The target is a Nocardia protein containing a transcription elongation factor GreA/GreB C-terminal domain. The binder is an antibody Fv.

Target sequence, possibly one domain of the protein: MDLLPKTKSVLVGSRLILTKVNEDGTTARHHDGTTAMQFRYMIVPDSEADATSDRYSEGLSASQALLGHLLGDIVEIALDDQPIRVRVQSID

Starting antibody: VH: QVQLVQSGAEVKKPGSSVKVSCKASGGSKKDLIISWVRQAPGQGLEWMGGINVKRGTANYAQKFQGRVTITADESTSTAYMELSSLRSEDTAVYYCARLGTLSPGLAFWGQGTLVTVSS VL: DIVMTQSPDSLAVSLGERATINCKSSQSLLIDEVNQNRLAWYQQKPGQPPKLLIYWASERASGVPDRFSGSGSGTDFTLTISSLQAEDVAVYYCQQVYSSISTFGQGTKVEIK

Predicted structure:
């Protein structure tokens, strides 16, 4: 019997959807105001990185900040030296 | 701070080849993807190809397939673009540019390298 | 390769007026899973490399004034300069970054009327 939820955590190999969030915790939206600002983020070994297909090296500070987090967590990550806050929207 | 520094201007004869270098500094070396873009005088931007420096895999625009070879040296964070069988219409400024992390546009550009092909 | 077509080829606009540039792709640039359009806009002034203005079709790059805005989805995209300034005289390019083999539009020259 599986009494503990199968709570996925972010691991190397995880395929994520991240949602940008505002400082107040609300969903950031594109300038048209209608769609959530989301992006794919797959964490891979360094040798497999390819940002053109949203495959990001596990060695990036952003990837390291995401590792171990659970669905729904809000994480501050730095990309190109710019801090942003993201919600872990899905883990696959 | 991310910087891309290209090799200097070149004057070449038709039929020869040219190899332009692009050295990246700053930013993470783990996600370094370099594109090559050229611009003939008075003309628009033309994407030639790109390379993932870590993986060494290159992609080429159909127009340049067979004439362009893009390579990289991971240890020096340097990409190279070699164009062969040069013609007068290859006279252009050749840029290298780096993809921004998460923002898949070309966020960082080299200063450009003028290649003049004269008969 | 994905074909990118801009219109118009050139545009003359009075200072303080709106400039509108269109870009059409030969196939959709939308990543359905995240509703993200893989379209970027660039500004290029004479003697300079291009400068990234807009990514994901609608998001301003760092340091870009808010008079620049991008809109559109799928195959049809627009760059708008809400109140043209003298320093906005440039050539503007769209670029698809959907495919690993990228392509630019032919460019739109914006000048003051």

Numbering runs sequentially along each chain and follows no antibody scheme. The site on the target includes strand residues I17, Q38 to Y41, Y56 and L79, a short helix from D46 to E48, and loops carrying H30, M37, A49 to T52, D54, L60 and D80. All structures here are modelled, and every verdict on binding is computed, not measured.

## Mutant 1

Problem: The starting antibody is the current lead. What follows from heavy-chain T101V in CDR-H3 and light-chain S62G in CDR-L2?

Solution: Predicted binding is about the same, so the lead stays. Valine loses threonine's side-chain hydrogen bond to target D80, but keeps the backbone bond and rests against target L79 and D80. Packing by a similarly shaped side chain may compensate. Glycine gives up only a glancing contact with target Q82.

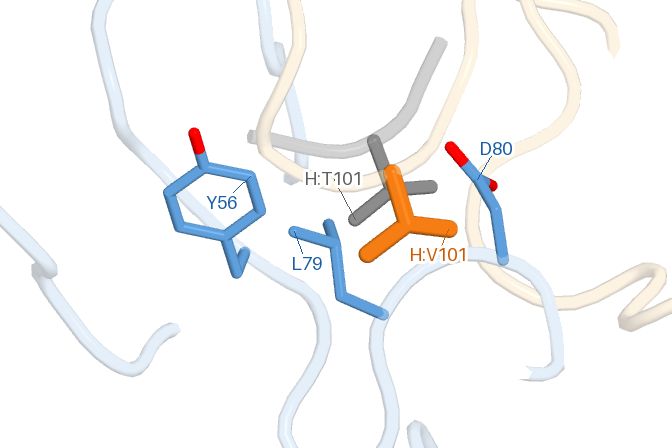
Heavy-chain T101V, with the old side chain gray, the new one orange, and target Y56, L79 and D80 blue. These views use one predicted model apiece and draw its polar contacts as dashes; a bond that most other predictions lack is treated as absent in the text.

## Mutant 2

Problem: How does CDR-L1 respond to light-chain E33D and Q36I?

Solution: This is a poorer predicted binder. Glutamate forms salt bridges with target R15 and R40 and lies against I17, whereas the shorter aspartate retains only the R40 bridge. Isoleucine adds packing with target F39. Lost reach is a plausible cause, though neither change is tested alone.

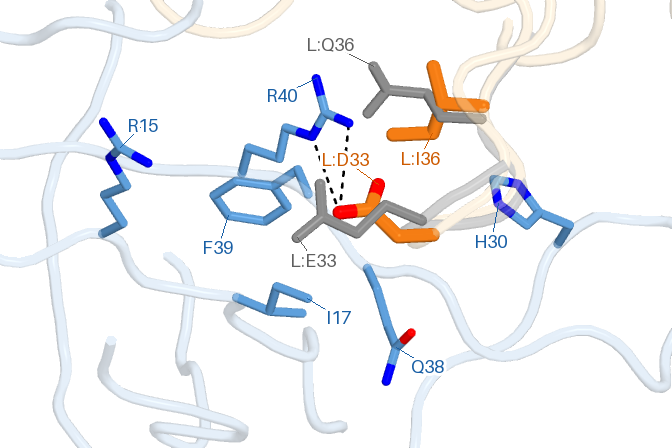
Light-chain E33D and Q36I beside target R15, I17, F39 and R40.

## Mutant 3

Problem: What about light-chain E33P together with light-chain E59T in CDR-L2?

Solution: The pair makes a poorer predicted binder. Uncharged proline loses the salt bridges to target R15 and R40. Threonine still meets target M37, but neither packs against nor hydrogen-bonds to target H30. Either loss could contribute.

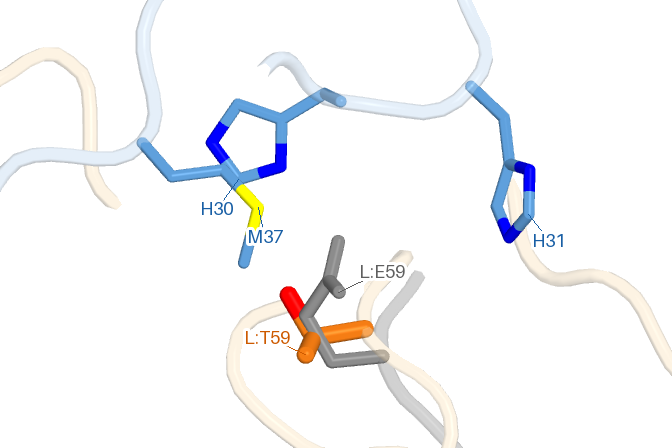
Light-chain E59T with target H30, H31 and M37.

## Mutant 4

Problem: Suppose we make light-chain V34F in CDR-L1 and S100A in CDR-L3. What would you expect?

Solution: A far poorer predicted binder results. In the lead, valine nestles among target I17, Q38, F39 and R40, while serine only brushes target T52. The mutant cannot be placed reliably on the target, so crowding by the larger phenylalanine is only a guess.

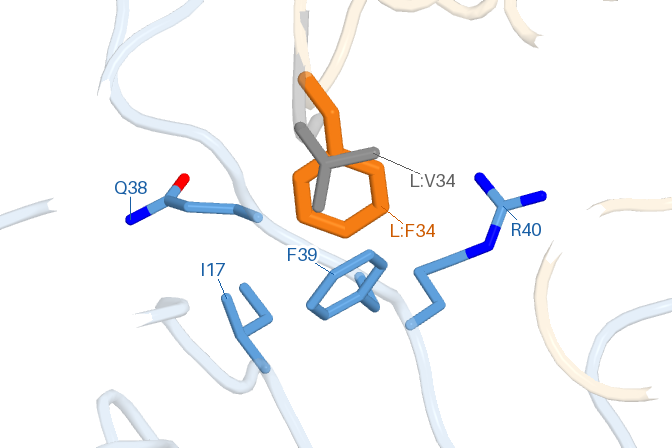
Light-chain V34F with target I17, Q38, F39 and R40.

## Mutant 5

Problem: Turning to CDR-H2, what do heavy-chain N52Q and K54I do?

Solution: They give a better predicted binder, which becomes the current lead. Asparagine hydrogen-bonds to the target backbone at A49; the longer glutamine bonds at A51 instead and lies along A49 and D50. Isoleucine keeps lysine's contact with target D46 but leaves S47. Heavy-chain R55 now bonds to the backbone of target A49. A closer fit to this loop may explain the gain, which belongs to the pair.

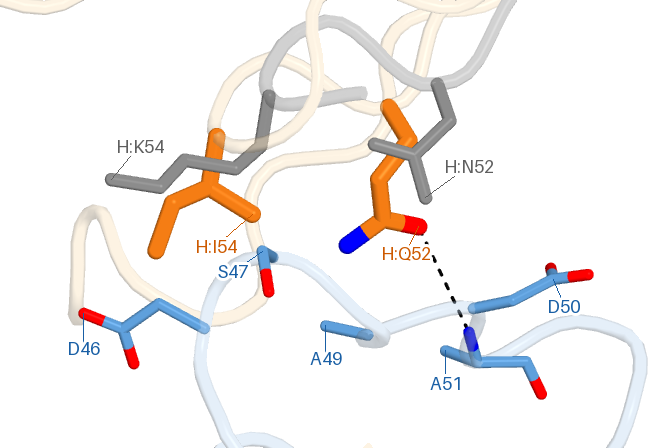
Heavy-chain N52Q and K54I near target D46, S47, A49, D50 and A51.

## Mutant 6

Problem: Where do heavy-chain K30Y in CDR-H1 and light-chain N37Q in CDR-L1 take us?

Solution: To a better predicted binder, and both changes join the current lead. Tyrosine gives up lysine's salt bridge with target D46, but keeps the packing against D46, G59 and L60 and adds S57. A broad ring may suit this patch more than a charge does. Light-chain position 37 makes no lasting contact before or after, so tyrosine is the likelier, though unproven, contributor.

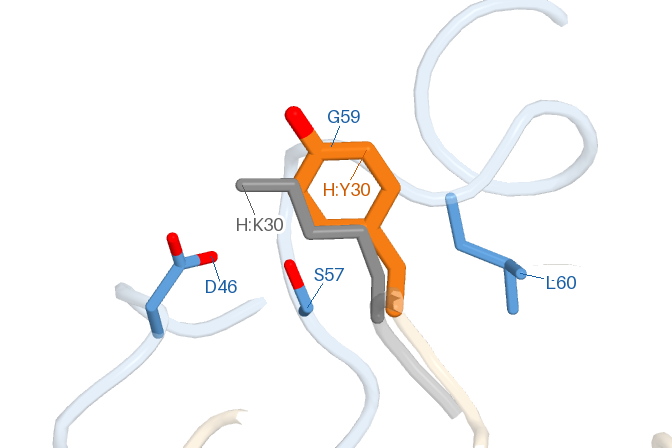
Heavy-chain K30Y beside target D46, S57, G59 and L60.

## Mutant 7

Problem: Within CDR-H3, what is the effect of heavy-chain L99A and P104I?

Solution: The mutant is a better predicted binder and takes over as the current lead. The contacts do not explain why. Neither original residue steadily engages the target, nor does the alanine, and isoleucine only grazes target D80. An effect on loop shape is possible.

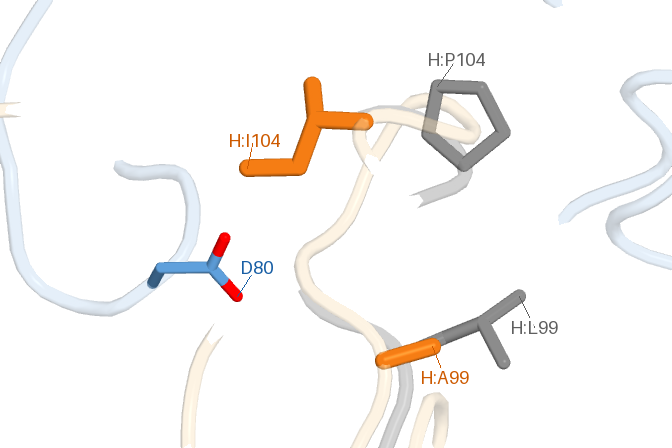
Heavy-chain L99A and P104I with target D80.

## Mutant 8

Problem: Staying in that loop, how do heavy-chain L102A and F108R fare?

Solution: They produce a poorer predicted binder. Leucine spans a hydrophobic patch of target F39, Y56 and L79, while alanine reaches only F39. Arginine loses phenylalanine's faint contact with target D80. The uncovered patch probably matters, although hydrogen bonds to target A51 and T35 also disappear elsewhere.

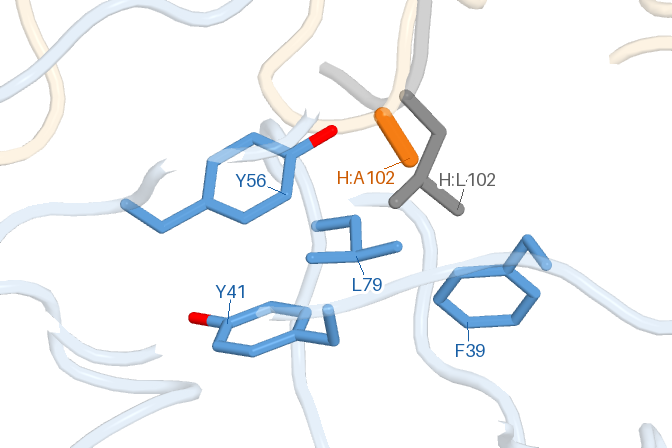
Heavy-chain L102A among target F39, Y41, Y56 and L79.

## Mutant 9

Problem: What happens with light-chain E33V and R38A, both in CDR-L1?

Solution: We get a far poorer predicted binder. Valine still touches target R40 but cannot form a salt bridge. Alanine removes arginine's like-charge approach to target R40, but also its salt bridge to target D54 and hydrogen bond to the T52 backbone. Together, the lost polar contacts seem to outweigh any relief from repulsion.

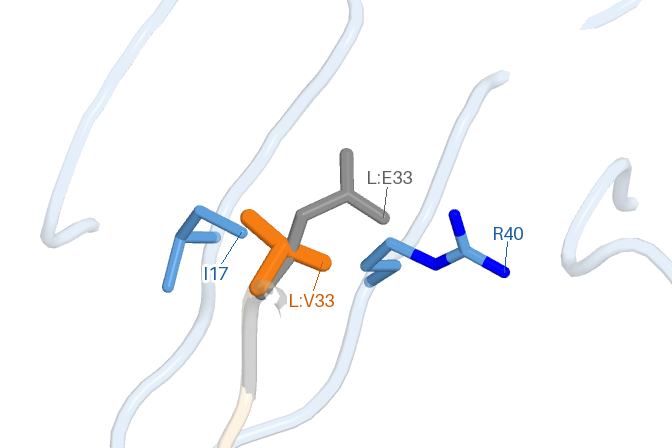
Light-chain E33V beside target I17 and R40.

## Mutant 10

Problem: How does heavy-chain Y30W, with light-chain R60S in CDR-L2, compare with the lead?

Solution: It is a comparable predicted binder and is not adopted. Tryptophan covers target S57, G59 and L60 as tyrosine does, and hydrogen-bonds to D46, suggesting that either ring serves. Serine loses only a marginal contact with target H31.

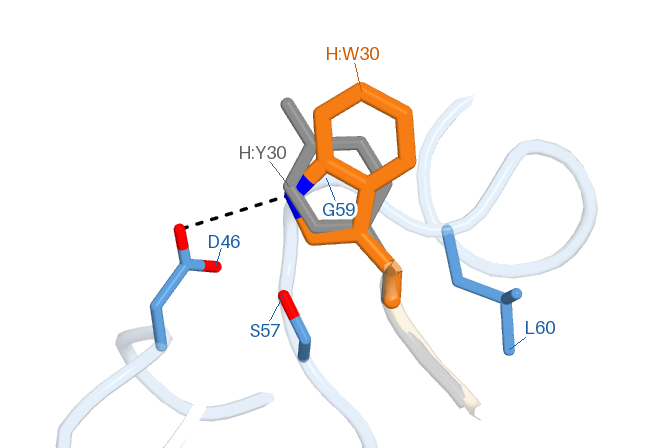
Heavy-chain Y30W with target D46, S57, G59 and L60.

## Mutant 11

Problem: Consider heavy-chain T101G with light-chain V34M. Which way does it go?

Solution: The predicted binder is far poorer. Glycine keeps the backbone hydrogen bond to target D80, but loses threonine's side-chain bond and its packing against target Y56 and L79. Methionine holds target Q38 to R40 but misses I17. Both positions may prefer a compact, branched side chain, though their effects cannot be separated.

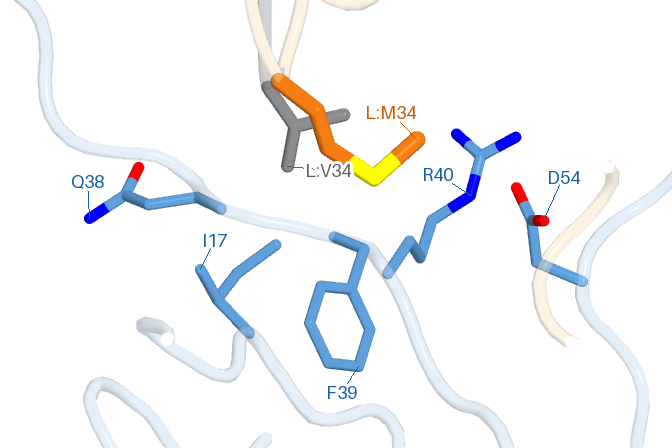
Light-chain V34M near target I17, Q38, F39, R40 and D54.

## Mutant 12

Problem: What comes of heavy-chain Q52F plus heavy-chain G100K in CDR-H3?

Solution: A poorer predicted binder emerges. Phenylalanine lies against target A49 and D50 but cannot make glutamine's hydrogen bond to the A51 backbone, and heavy-chain S103 loses its bond there too. Lysine packs against target D80, which glycine hardly meets. The missing bonds may be responsible, or replacing glycine may strain the loop.

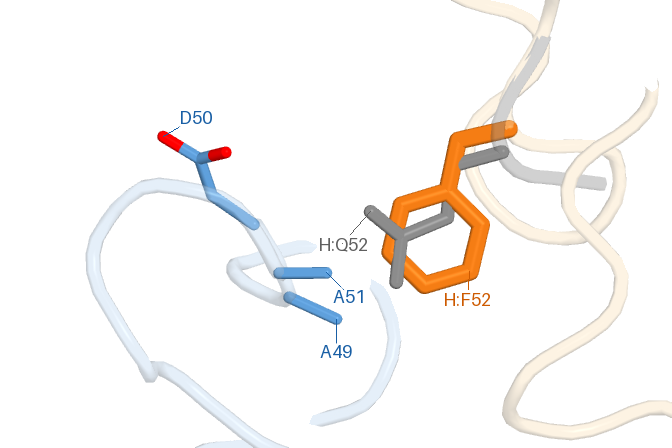
Heavy-chain Q52F beside target A49, D50 and A51.

## Mutant 13

Problem: And if we make heavy-chain Q52E and light-chain S100E?

Solution: Predicted binding holds level, and the lead is unchanged. The heavy-chain glutamate preserves the hydrogen bond to the target A51 backbone. It sits near the like charge of target D50, perhaps offset by a salt bridge from heavy-chain R55 to that aspartate. The light-chain glutamate, like serine, only skims target T52.

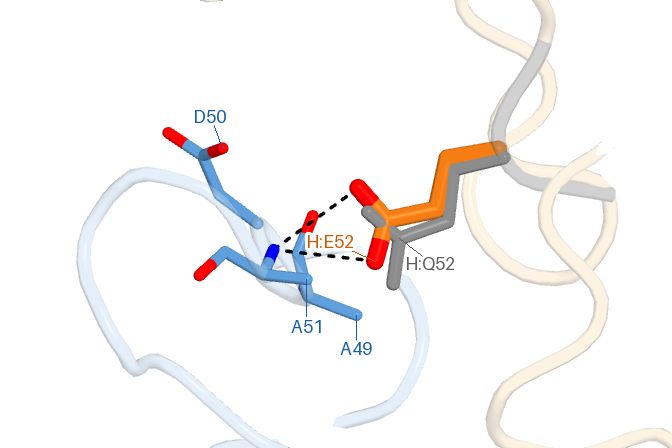
Heavy-chain Q52E beside target A49, D50 and A51.

## Mutant 14

Problem: What do you predict for heavy-chain I33L in CDR-H1 and light-chain S99D in CDR-L3?

Solution: This is a similar predicted binder, so neither change is kept. Isoleucine brushes target A51, and leucine brushes A51 and T52. Aspartate loses serine's slight touch on target T52. Both positions appear peripheral.

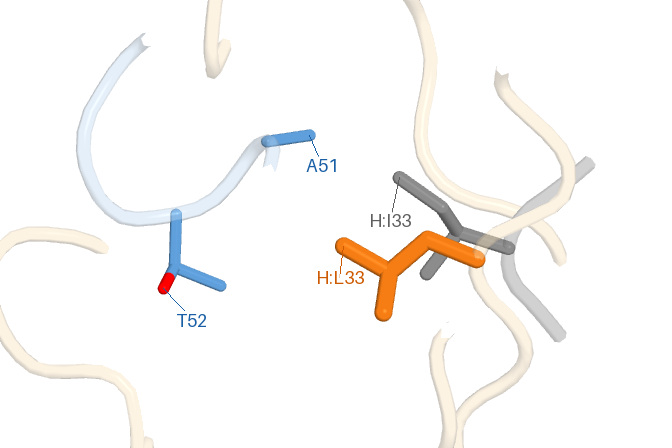
Heavy-chain I33L with target A51 and T52.

## Mutant 15

Problem: How do heavy-chain R55K in CDR-H2 and I104L in CDR-H3 play out?

Solution: Predicted binding hardly moves, and the lead stands. Lysine loses arginine's packing against target S47 and its bond to the A49 backbone. Leucine settles against target A51 and T52, whereas isoleucine only grazes D80. That packing may balance the losses, which include the side-chain bond from heavy-chain T101 to target D80.

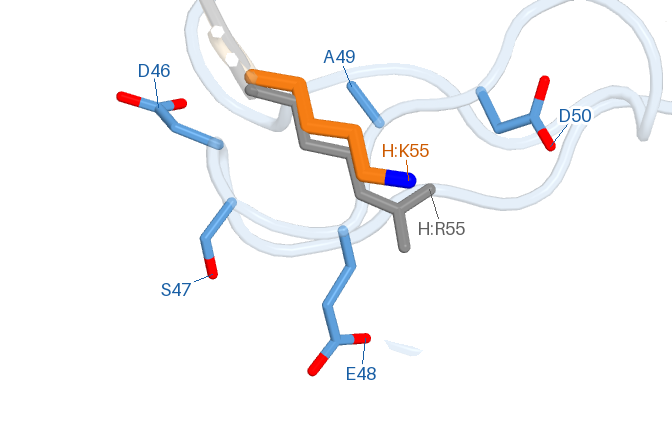
Heavy-chain R55K alongside target D46 to D50.

## Mutant 16

Problem: What results when light-chain E33G accompanies light-chain E59T?

Solution: The combination is a poorer predicted binder. Glycine loses both the salt bridge and the packing with target R40. Threonine barely reaches target H30 and M37, and the hydrogen bonds to H30 and the H31 backbone vanish. Glutamate's length and carboxylate seem useful, but neither change is isolated.

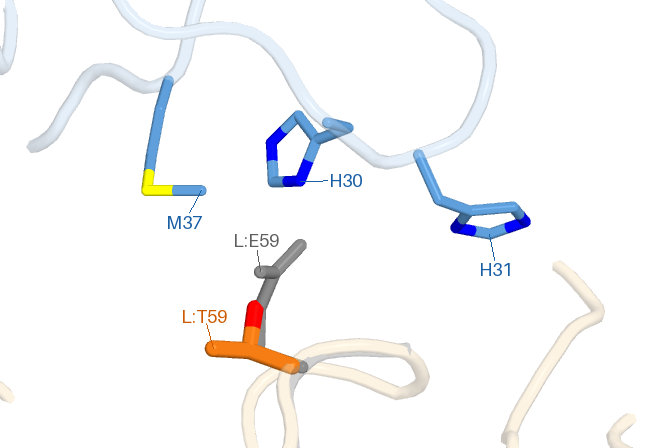
Light-chain E59T near target H30, H31 and M37.

## Mutant 17

Problem: What should we expect from heavy-chain T101P with light-chain I31S in CDR-L1?

Solution: They yield a poorer predicted binder. Proline touches target L79 and D80 but leaves Y56. It has neither a backbone NH nor a hydroxyl, and threonine's hydrogen bonds to target D80 are gone. Serine retains little of isoleucine's contact with target R40. Either loss might account for the decline.

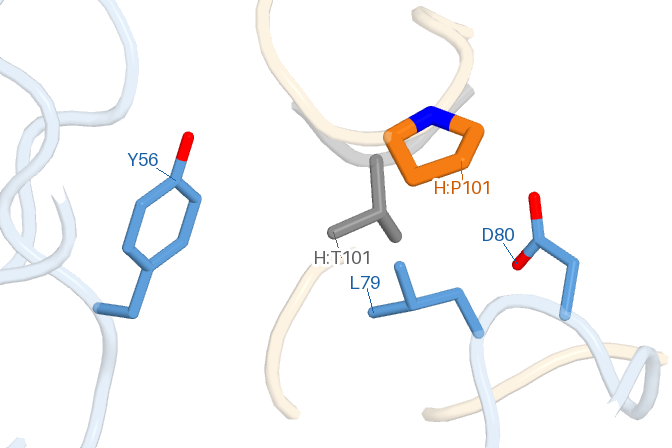
Heavy-chain T101P with target Y56, L79 and D80.

## The final design and what the target wants

Mutant 7 is the best overall, a far better predicted binder than the start, with a confidently modelled interface. It carries heavy-chain K30Y, N52Q, K54I, L99A and P104I, and light-chain N37Q.

Final antibody: VH: QVQLVQSGAEVKKPGSSVKVSCKASGGSKYDLIISWVRQAPGQGLEWMGGIQVIRGTANYAQKFQGRVTITADESTSTAYMELSSLRSEDTAVYYCARAGTLSIGLAFWGQGTLVTVSS VL: DIVMTQSPDSLAVSLGERATINCKSSQSLLIDEVNQQRLAWYQQKPGQPPKLLIYWASERASGVPDRFSGSGSGTDFTLTISSLQAEDVAVYYCQQVYSSISTFGQGTKVEIK

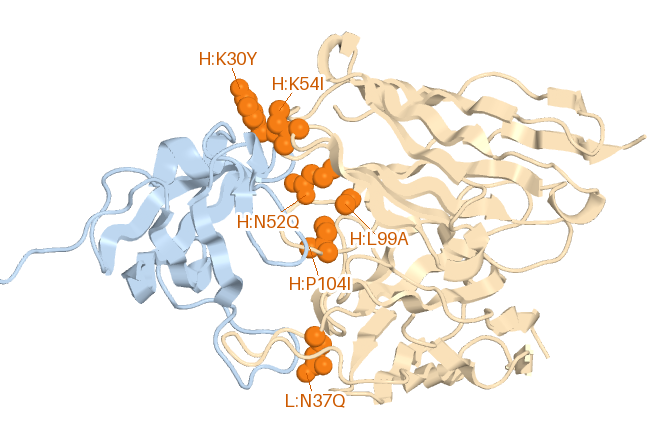
The whole final complex, with the target pale blue, the binder pale orange, and side chains that differ from the start as orange spheres.

Because the changes come in pairs, preferences at single positions are inferences. In the heavy chain, the predictions favor an aromatic ring at 30 against target D46, S57, G59 and L60, and glutamine or glutamate at 52 to reach the target A51 backbone. They favor threonine or valine at heavy-chain 101, keeping the backbone bond to target D80, and leucine at heavy-chain 102 over target F39, Y56 and L79. Heavy-chain I54, A99 and I104 belong to favored pairs, though their own roles are unclear.

In the light chain, the predictions favor the original contacts: I31 and E33 against target R40, compact V34 beside target I17, R38 paired with target D54, and E59 reaching target H30 and M37. They disfavor shortening or neutralizing those charged side chains, enlarging light-chain 34, placing glycine or proline at heavy-chain 101, trimming heavy-chain 102, and removing the hydrogen-bonding group at heavy-chain 52.